The surface that the binder covered on its target, a hemerythrin-like domain-containing protein from Alphaproteobacteria, was formed mainly by two helical stretches and the end of the chain. It presented aliphatic and aromatic side chains among polar and charged ones. The binder was an 80-residue minibinder that laid two helices across this surface.

Target sequence: MTDLSTQLLDDLSLNEAGRPKAPPVPEATDIHRRQGRQLAAIHRHYLMEMAQIGAVLARIEAGDTPPEHLKRIVLSLDMAENFRAFGSLCGRECQVLKFHHDIEGADMFPRIEAAGGGKFRDIVAKLKAEHEVVHELIIRLGRAAEALAEDPRDANFVQAATTFRKLEEVVRSHFGYEETELAEAIGYYLGAI

Starting binder sequence: GAEEIRAEAERKIIPYFKEYKDKQWNLKQELEAAKKSPASTPEDIKEYYAQGFRIIYNFLFSFDAVFEELEAKLAALAAQ

Modelled complex:
Amino acid sequence: MTDLSTQLLDDLSLNEAGRPKAPPVPEATDIHRRQGRQLAAIHRHYLMEMAQIGAVLARIEAGDTPPEHLKRIVLSLDMAENFRAFGSLCGRECQVLKFHHDIEGADMFPRIEAAGGGKFRDIVAKLKAEHEVVHELIIRLGRAAEALAEDPRDANFVQAATTFRKLEEVVRSHFGYEETELAEAIGYYLGAI
Amino acid sequence: GAEEIRAEAERKIIPYFKEYKDKQWNLKQELEAAKKSPASTPEDIKEYYAQGFRIIYNFLFSFDAVFEELEAKLAALAAQ
């Protein structure tokens, strides 16, 4: 088993080229597909919350003009409060996002596998593997955000910001894959609950 | 245009998403407490995850009216 905790941040990847396609569900209707697409609305709102965290990050960065003043900005009282706010927002969003994926892995994916008679095994396995990458990034961001909230200095901010940007990139790609491939199956197999 | 119509729909979804996140957070706290309880069975833990999925499922349908309005507005725009 690959221990993701030992990999460099830049090496944590989803291996998008290796993504299997979901098998079709020819019995699915437009109503089923619409119901499955509503997962994307939940995902859009996780991304909107991350964009709000990104807005805090952008305000911090905008206070450094030119860029070499970032160290001085970390020492200001207003900037330390901005760093603490950024860290606190990241910590809560990491916990909520992780639980969303825990529910998918523990309940939704097994239901799809069972209802599909095994034909979704490969895509569910891939989505679970992508969840492991996201989970590792959540762990790292949570640690970086906690360190930043406790000690709001430039090095801790750079670590948290860099980890957040990687997580956002990975989560956006993962959500797009899940939404594109599973909307039909979610609507057809799970829409009658 | 279409971008403005989509942005309006997204604003209408925010209160549903907040309620969804609060319910998931509360359920997560209950699950963590149940995992620590010696009285909890594996079936009890499985039921918490099933409840989590029901929260997801219920908020999928909370968006139906918003999505129906969005689709109707986009169709009307495209017909012009």
């Amino acid at each position: 088993m690959t221990d993701l905790s030992t990999q460099l941040l830049d090496d944590l990847s989803l291996n998008e080229a290796g993504r299997p396609k979901a098998p079709p569900v020819p019995e699915a209707t437009d109503i089923h597909r619409r119901q499955g697409r509503q997962l994307a609305a939940i995902h859009r709102h996780y991304l909107m919350e991350m964009a709000q965290i990104g807005a805090v990050l952008a305000r911090i960065e905008a206070g450094d003009t030119p860029p070499e003043h970032l160290k001085r900005i970390v020492l200001s009282l207003d900037m330390a409060e901005n760093f603490r706010a950024f860290g606190s927002l990241c910590g809560r969003e990491c916990q909520v996002l992780k639980f969303h994926h825990d529910i998918e892995g523990a309940d939704m994916f097994p239901r799809i596998e069972a209802a599909g008679g095994g034909k979704f095994r490969d895509i569910v396995a891939k989505l679970k593997a992508e969840h492991e990458v996201v989970h590792e990034l959540i762990i790292r961001l949570g640690r970086a955000a906690e360190a930043l909230a406790e000690d709001p200095r430039d090095a801790n901010f750079v670590q948290a910001a860099t980890t957040f940007r990687k997580l956002e990139e990975v989560v956006r790609s993962h959500f797009g894959y899940e939404e594109t491939e599973l909307a039909e199956a979610i609507g057809y197999y799970l829409g009658a609950i | 245009g279409a971008e403005e119509i989509r942005a309006e729909a997204e604003r209408k979804i925010i209160p549903y998403f907040k309620e969804y996140k609060d319910k998931q957070w509360n359920l997560k706290q209950e699950l963590e407490a149940a995992k620590k309880s010696p009285a909890s069975t594996p079936e009890d833990i499985k039921e918490y995850y099933a409840q989590g999925f029901r929260i997801i499922y219920n908020f999928l349908f909370s968006f139906d009216a918003v999505f129906e309005e969005l689709e109707a507005k986009l169709a009307a725009l495209a017909a012009q």

The binder's first helix ran past target H45, Y46, V96 and F99, and its second covered target Q38, I42, I103 and M108. Each variant was made from the working design, the best up to that point, and compared with it. All structures and all gains or losses in binding came from computation, not from experiment.

The change Y49Q, in the second helix, gave a far poorer predicted binder. The tyrosine had rested against target D102, I103 and A106, and with glutamine in its place the binder could not be positioned reliably. A broad ring probably covered this partly nonpolar patch in a way that a slimmer, polar amide could not.

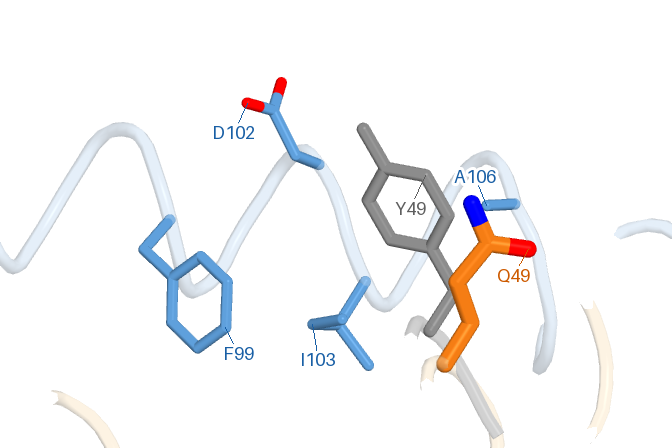
Y49Q beside target F99, D102, I103 and A106, with the old side chain in gray, the new one in orange and target residues in blue. Dashes in these pictures mark polar contacts in a single prediction; the discussion ignores those that don't recur across predictions.

With A50N, the modelled interface was essentially unchanged. Alanine had only grazed target D107 and R111, whereas asparagine formed a hydrogen bond to D107, and binder E71 also met target R34. The new bond may only have repaid the cost of taking water away from its partners. Alanine was retained.

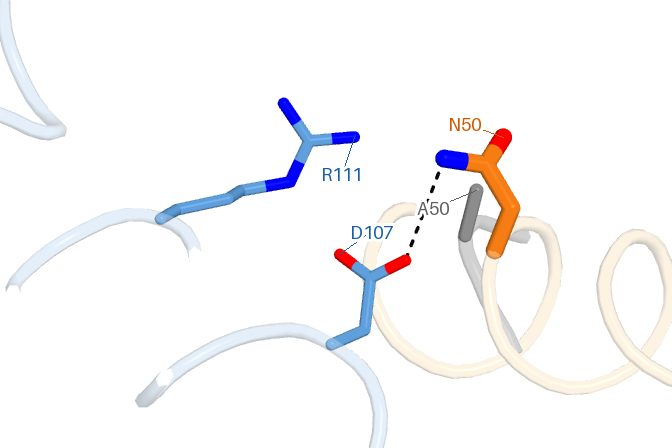
A50N with target D107 and R111.

E10Q, in the first helix, was computed to be unfavorable. The glutamate had made only glancing contact with target R44, and the variant yielded no dependable bound structure. Since glutamine is similar in size but neutral, a lost attraction to the arginine was a plausible cause.

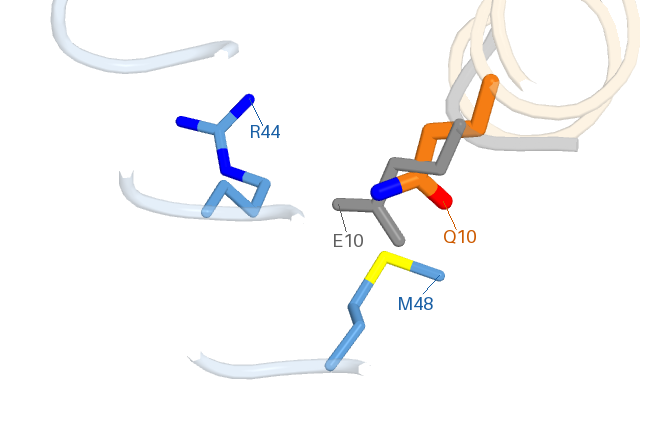
E10Q near target R44 and M48.

The modelled interface deteriorated sharply with L27W. Binder L27 had lain against target F99, a ring also contacted by binder Q24, K28 and L31. The variant's placement was uncertain, but the bulky indole may have been too large for this shared site.

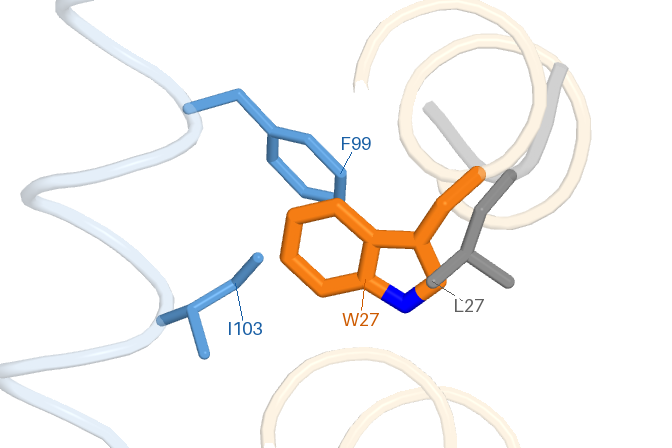
L27W with target F99 and I103, the variant overlaid on the earlier design's pose.

A smaller residue at the same position, L27S, also made a far poorer predicted binder. Again no reliable arrangement emerged. Serine was unlikely to crowd its neighbors, so this result suggested that the leucine's nonpolar contact with target F99 was valuable in itself.

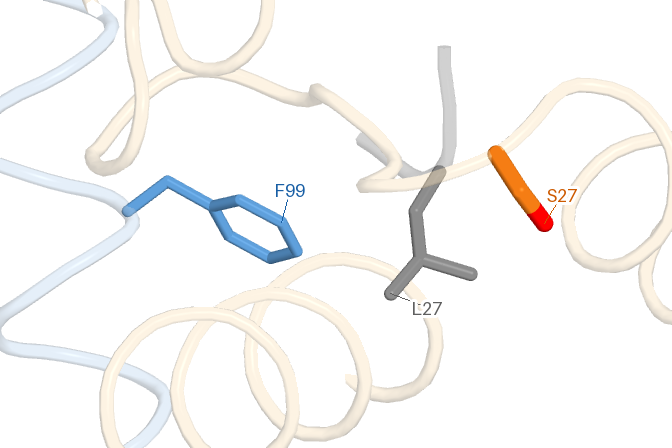
L27S with target F99, the variant overlaid on the earlier design's pose.

With F67Q, in the second helix, the modelled interface improved greatly. Phenylalanine had leaned on target Q38, while the glutamine kept no consistent target contact; elsewhere, binder E10 came against target M48. These contacts did not account for so large a gain, although an amide may have suited this polar margin better than a hydrophobic ring. This variant became the working design.

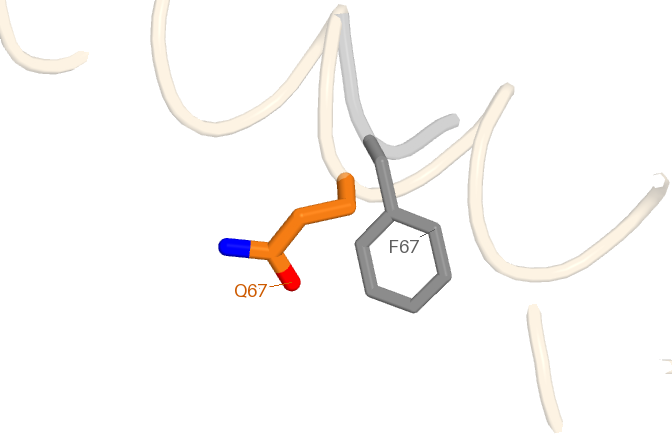
F67Q, with the old binder overlaid on the new pose and no target residue near enough to be drawn.

I56F produced a poorer predicted binder. Isoleucine had touched target I42 and I103; the phenylalanine kept I42, left I103 and reached L39, H100 and M108. Its surroundings shifted as well. Binder Y57 gained a hydrogen bond to the backbone of target L190, binder F53 traded target I193 for D107, and binder Y20 lost its hydrogen bond to target Y46. The ring's wider reach apparently did not repay the rearrangement in this setting.

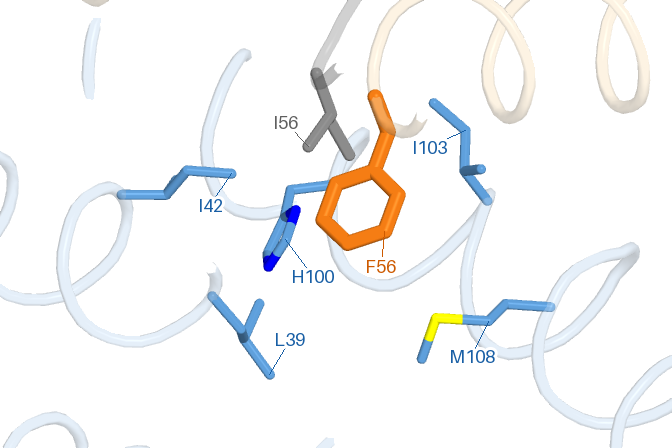
I56F among target L39, I42, H100, I103 and M108.

L27Y was computed to be strongly unfavorable. In place of the leucine's contact with target F99 there was no trustworthy model of the complex. As with tryptophan, a rigid aromatic ring seemed a poor substitute for a compact, branched side chain, even opposite an aromatic partner.

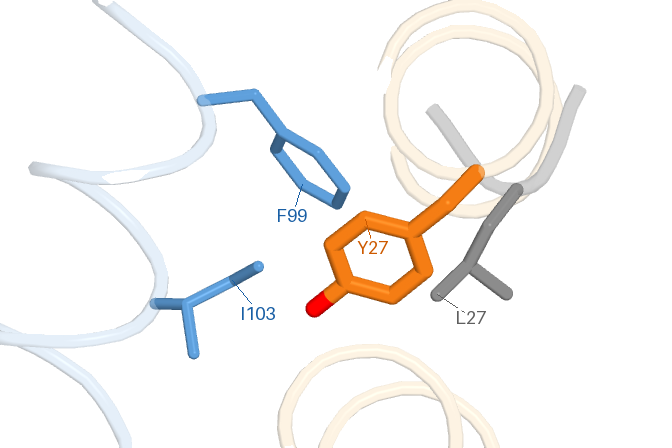
L27Y with target F99 and I103, the variant superimposed on the earlier design's pose.

The modelled interface deteriorated with D64T. Aspartate had sat against target Q38 and formed a hydrogen bond with it, whereas threonine scarcely reached that residue. Binder E10 also parted from target M48. The lost bond offered one explanation, and threonine's branching close to the backbone, which suits helices poorly, offered another.

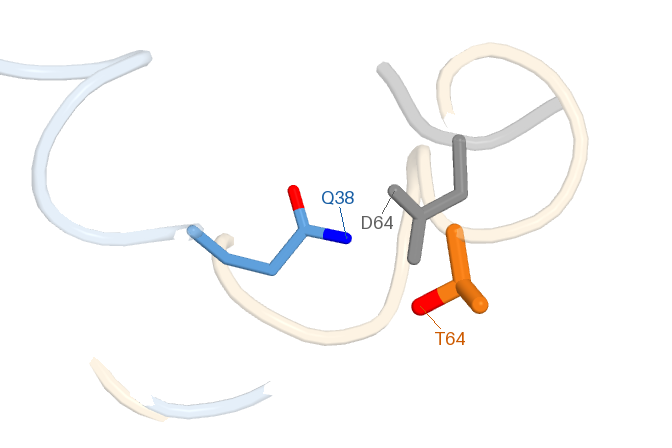
D64T beside target Q38.

L27W, now applied to the working design that carried Q67, again gave a far poorer predicted binder. Once the leucine next to target F99 was replaced, the binding geometry could not be settled. The gain from the second helix had evidently not made this site more tolerant.

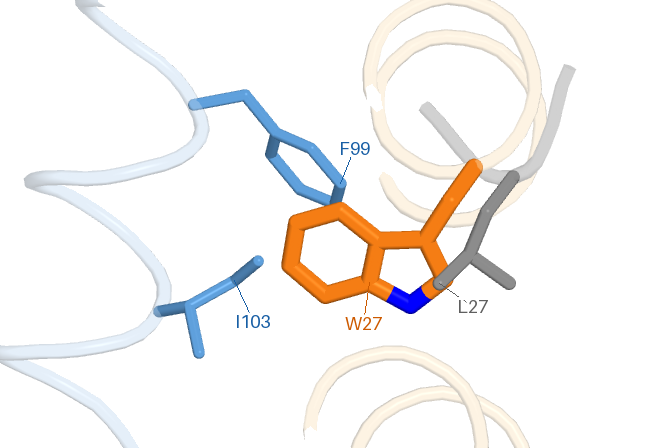
L27W near target F99 and I103, the variant superimposed on the earlier design's pose.

Q24Y, K28Y and Y57M, made together, were computed to be unfavorable. Binder Q24 had touched target F99, and its replacement added V96, H100 and I103, with hydrogen bonds to target Y46 and the H100 backbone. Binder Y28 kept the lysine's contacts with target Q95 and F99, while binder M57 kept target I193 and exchanged A192 for I186 and L190. Although the second helix gained other contacts, binder E10, I13 and F17 lost target M48, H45 and Y46, respectively. Added bulk may have unsettled the first helix, but no single change could be blamed.

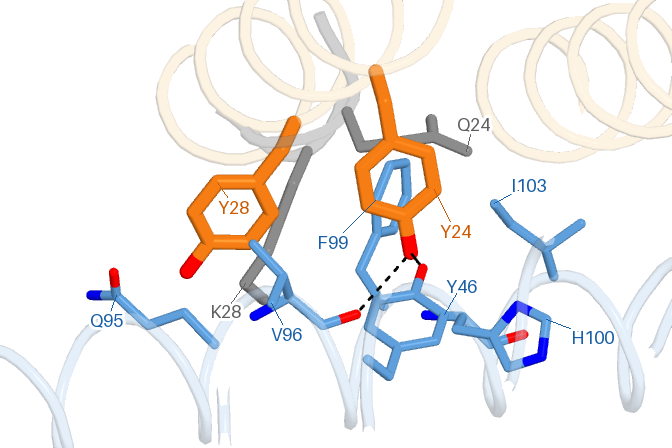
Q24Y and K28Y with target Y46, Q95, V96, F99, H100 and I103.

The combination of K21N, L27D and L60M made the modelled interface deteriorate severely. Binder K21 had formed salt bridges with target E49 and E93, binder L27 had met target F99, and binder L60 had covered target Q38 and I42. No credible placement was found for the variant. Removing a complementary charge and putting a carboxylate beside a nonpolar ring were both plausible costs, though the effects could not be separated.

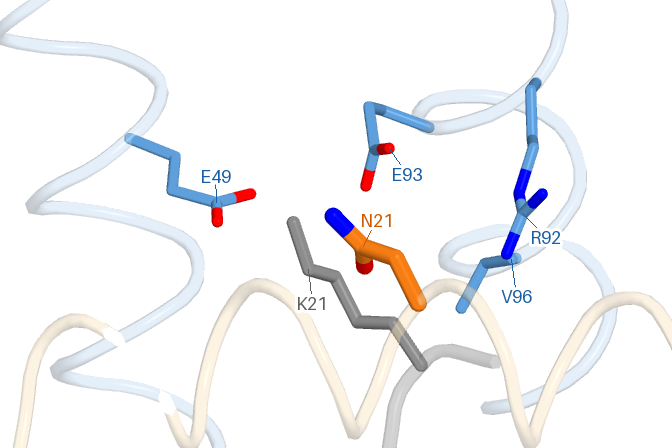
K21N with target E49, R92, E93 and V96, the variant overlaid on the earlier design's pose.

I13R, F53L and I56F together gave a better predicted binder. Binder I13 had touched target H45; arginine kept that contact, added A41 and formed a hydrogen bond to Q38, despite lying near the positive charge of target R44. Binder L53 retained target M108 and I193 but exchanged R111 and L190 for I103 and D107. Binder F56 left target I103 and lay against L39, I42 and H100, and the hydrogen bond from binder Y20 to target Y46 was again lost.

Because I56F alone had been unfavorable, the smaller leucine about one helical turn away may have made room for the ring. The arginine could equally have supplied the gain. All three changes passed into the working design.

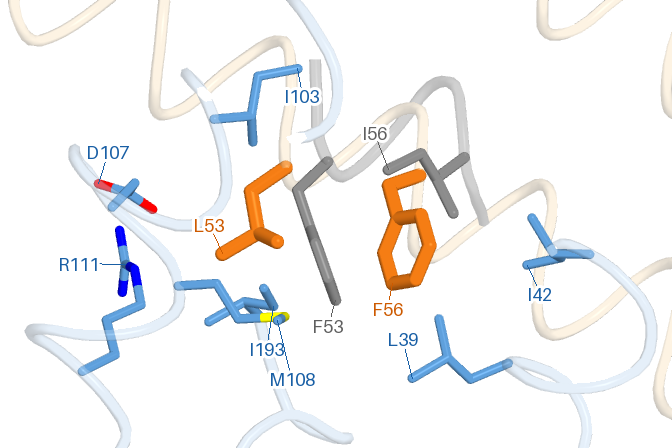
F53L and I56F among target L39, I42, I103, D107, M108, R111 and I193.

D22R was computed to be roughly neutral. Aspartate had formed a salt bridge with target R92, and arginine found no lasting partner on the target. That bridge probably contributed little, as is common for ion pairs exposed to water. The working design kept D22.

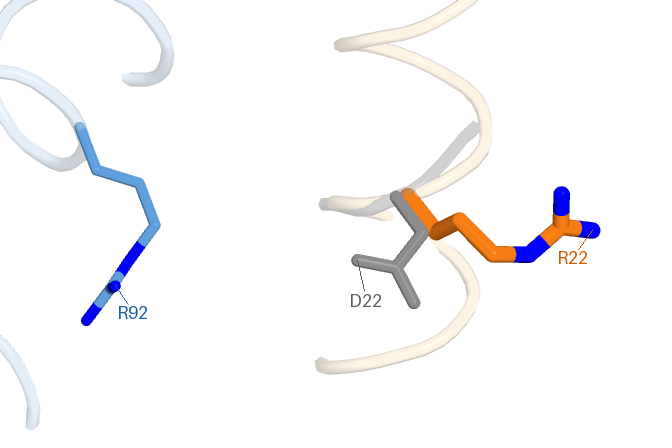
D22R beside target R92.

A design combining Q24M, L31Y and F63D was a far poorer predicted binder. Binder M24 and Y31 both preserved contact with target F99, and the methionine also reached I103. Binder F63 had spread across target Q38, A41, I42 and H45, all of which the aspartate gave up for a salt bridge with R44. Binder Y20 regained its bond to target Y46, but binder R13 and L53 lost target A41 and M108, respectively. Loss of the phenylalanine's packing seemed the likeliest cause, although it was not tested alone.

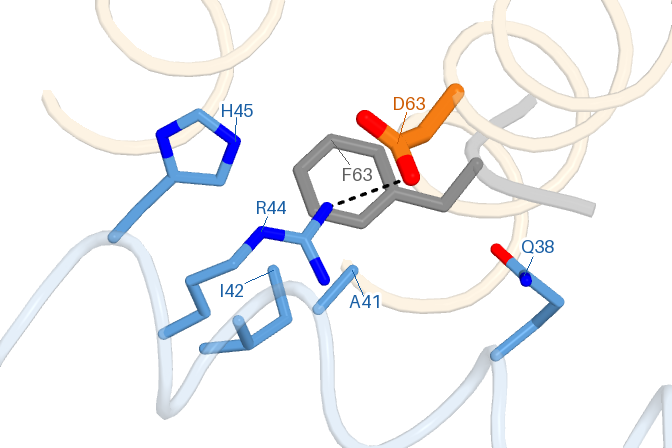
F63D with target Q38, A41, I42, R44 and H45.

With F17N, the modelled interface deteriorated greatly. The phenylalanine had covered target H45, Y46 and E49. Asparagine kept only H45 of these and formed a hydrogen bond to the backbone of target A41, while neighboring binder R13 lost target A41 and H45. Neither the new bond nor contacts gained elsewhere appeared to replace an aromatic face set against the target's own rings.

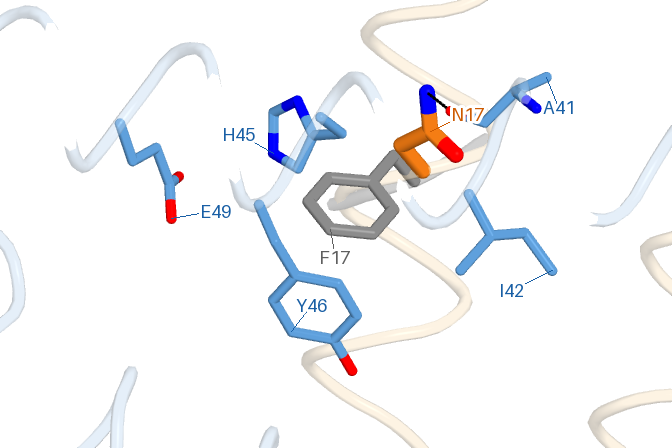
F17N near target A41, I42, H45, Y46 and E49.

F59L was computed to be strongly favorable. Both side chains rested on target I42, so the local contact did not explain the result. Nearby, however, binder Y20 settled against target Y46 and recovered its hydrogen bond, and binder L60 came into contact with target I42, although binder Y57 lost target G191. The smaller leucine may have allowed its neighbors to seat more closely. It was carried into the working design.

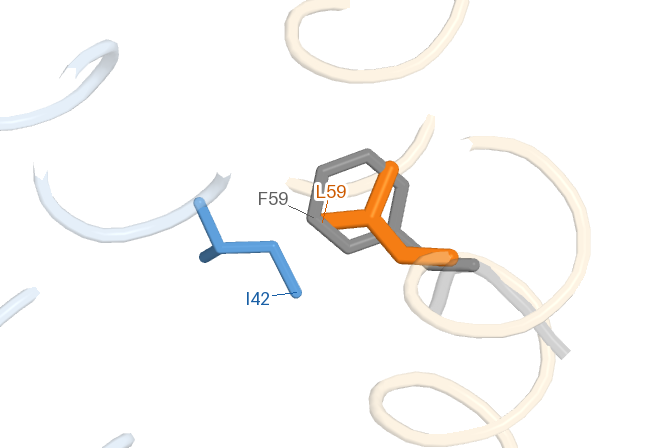
F59L beside target I42.

K21R left predicted binding about where it was. Arginine reproduced the lysine's salt bridges with target E49 and E93 and its contact with V96, suggesting that either long, positive side chain suited this acidic site. Lysine was retained.

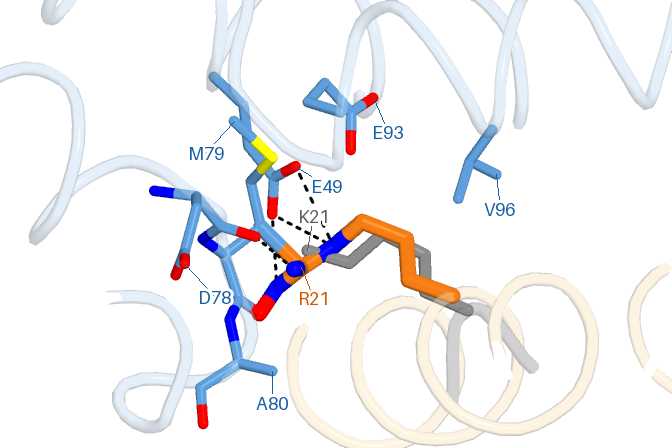
K21R with target E49, D78, M79, A80, E93 and V96.

The best design overall carried I13R, F53L, I56F, F59L and F67Q. It was a far better predicted binder than the starting design, and its interface was modelled with confidence.

Final binder sequence: GAEEIRAEAERKRIPYFKEYKDKQWNLKQELEAAKKSPASTPEDIKEYYAQGLRIFYNLLFSFDAVQEELEAKLAALAAQ

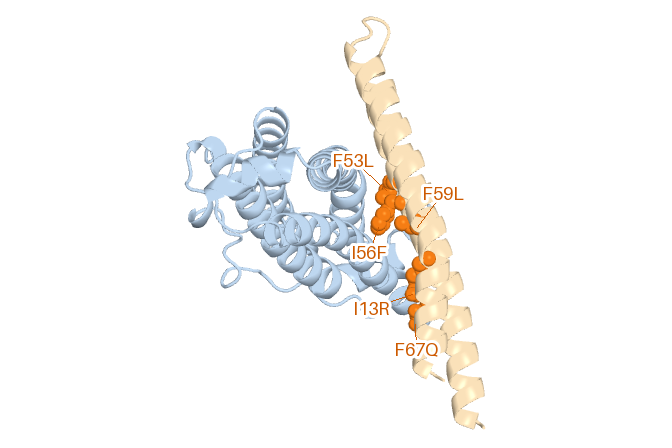
The whole final complex, with the target in pale blue, the binder in pale orange and the side chains that differ from the start as orange spheres.

Against this target, the predictions favored well-fitted nonpolar contacts on both binder helices. The clearest were an aromatic ring at binder position 17 over target H45 and Y46, leucine at 27 against target F99, and tyrosine at 49 over target I103 and A106. Phenylalanine at binder position 63, across target A41 and I42, probably belonged with them. Beside target I42, leucine was preferred to phenylalanine at binder position 59, and binder F56 was favored only in company with L53 and R13.

Around this core, the predictions favored polar binder residues: glutamate at 10 near target R44, aspartate at 64 and glutamine at 67 near target R34 and Q38, and either lysine or arginine at 21 facing target E49 and E93. Binder positions 22 and 50 were indifferent to the changes tried. The changes to avoid were aromatic or small polar residues at binder position 27, and the exchange of a well-seated ring for a polar side chain, even one that gained a hydrogen bond or salt bridge.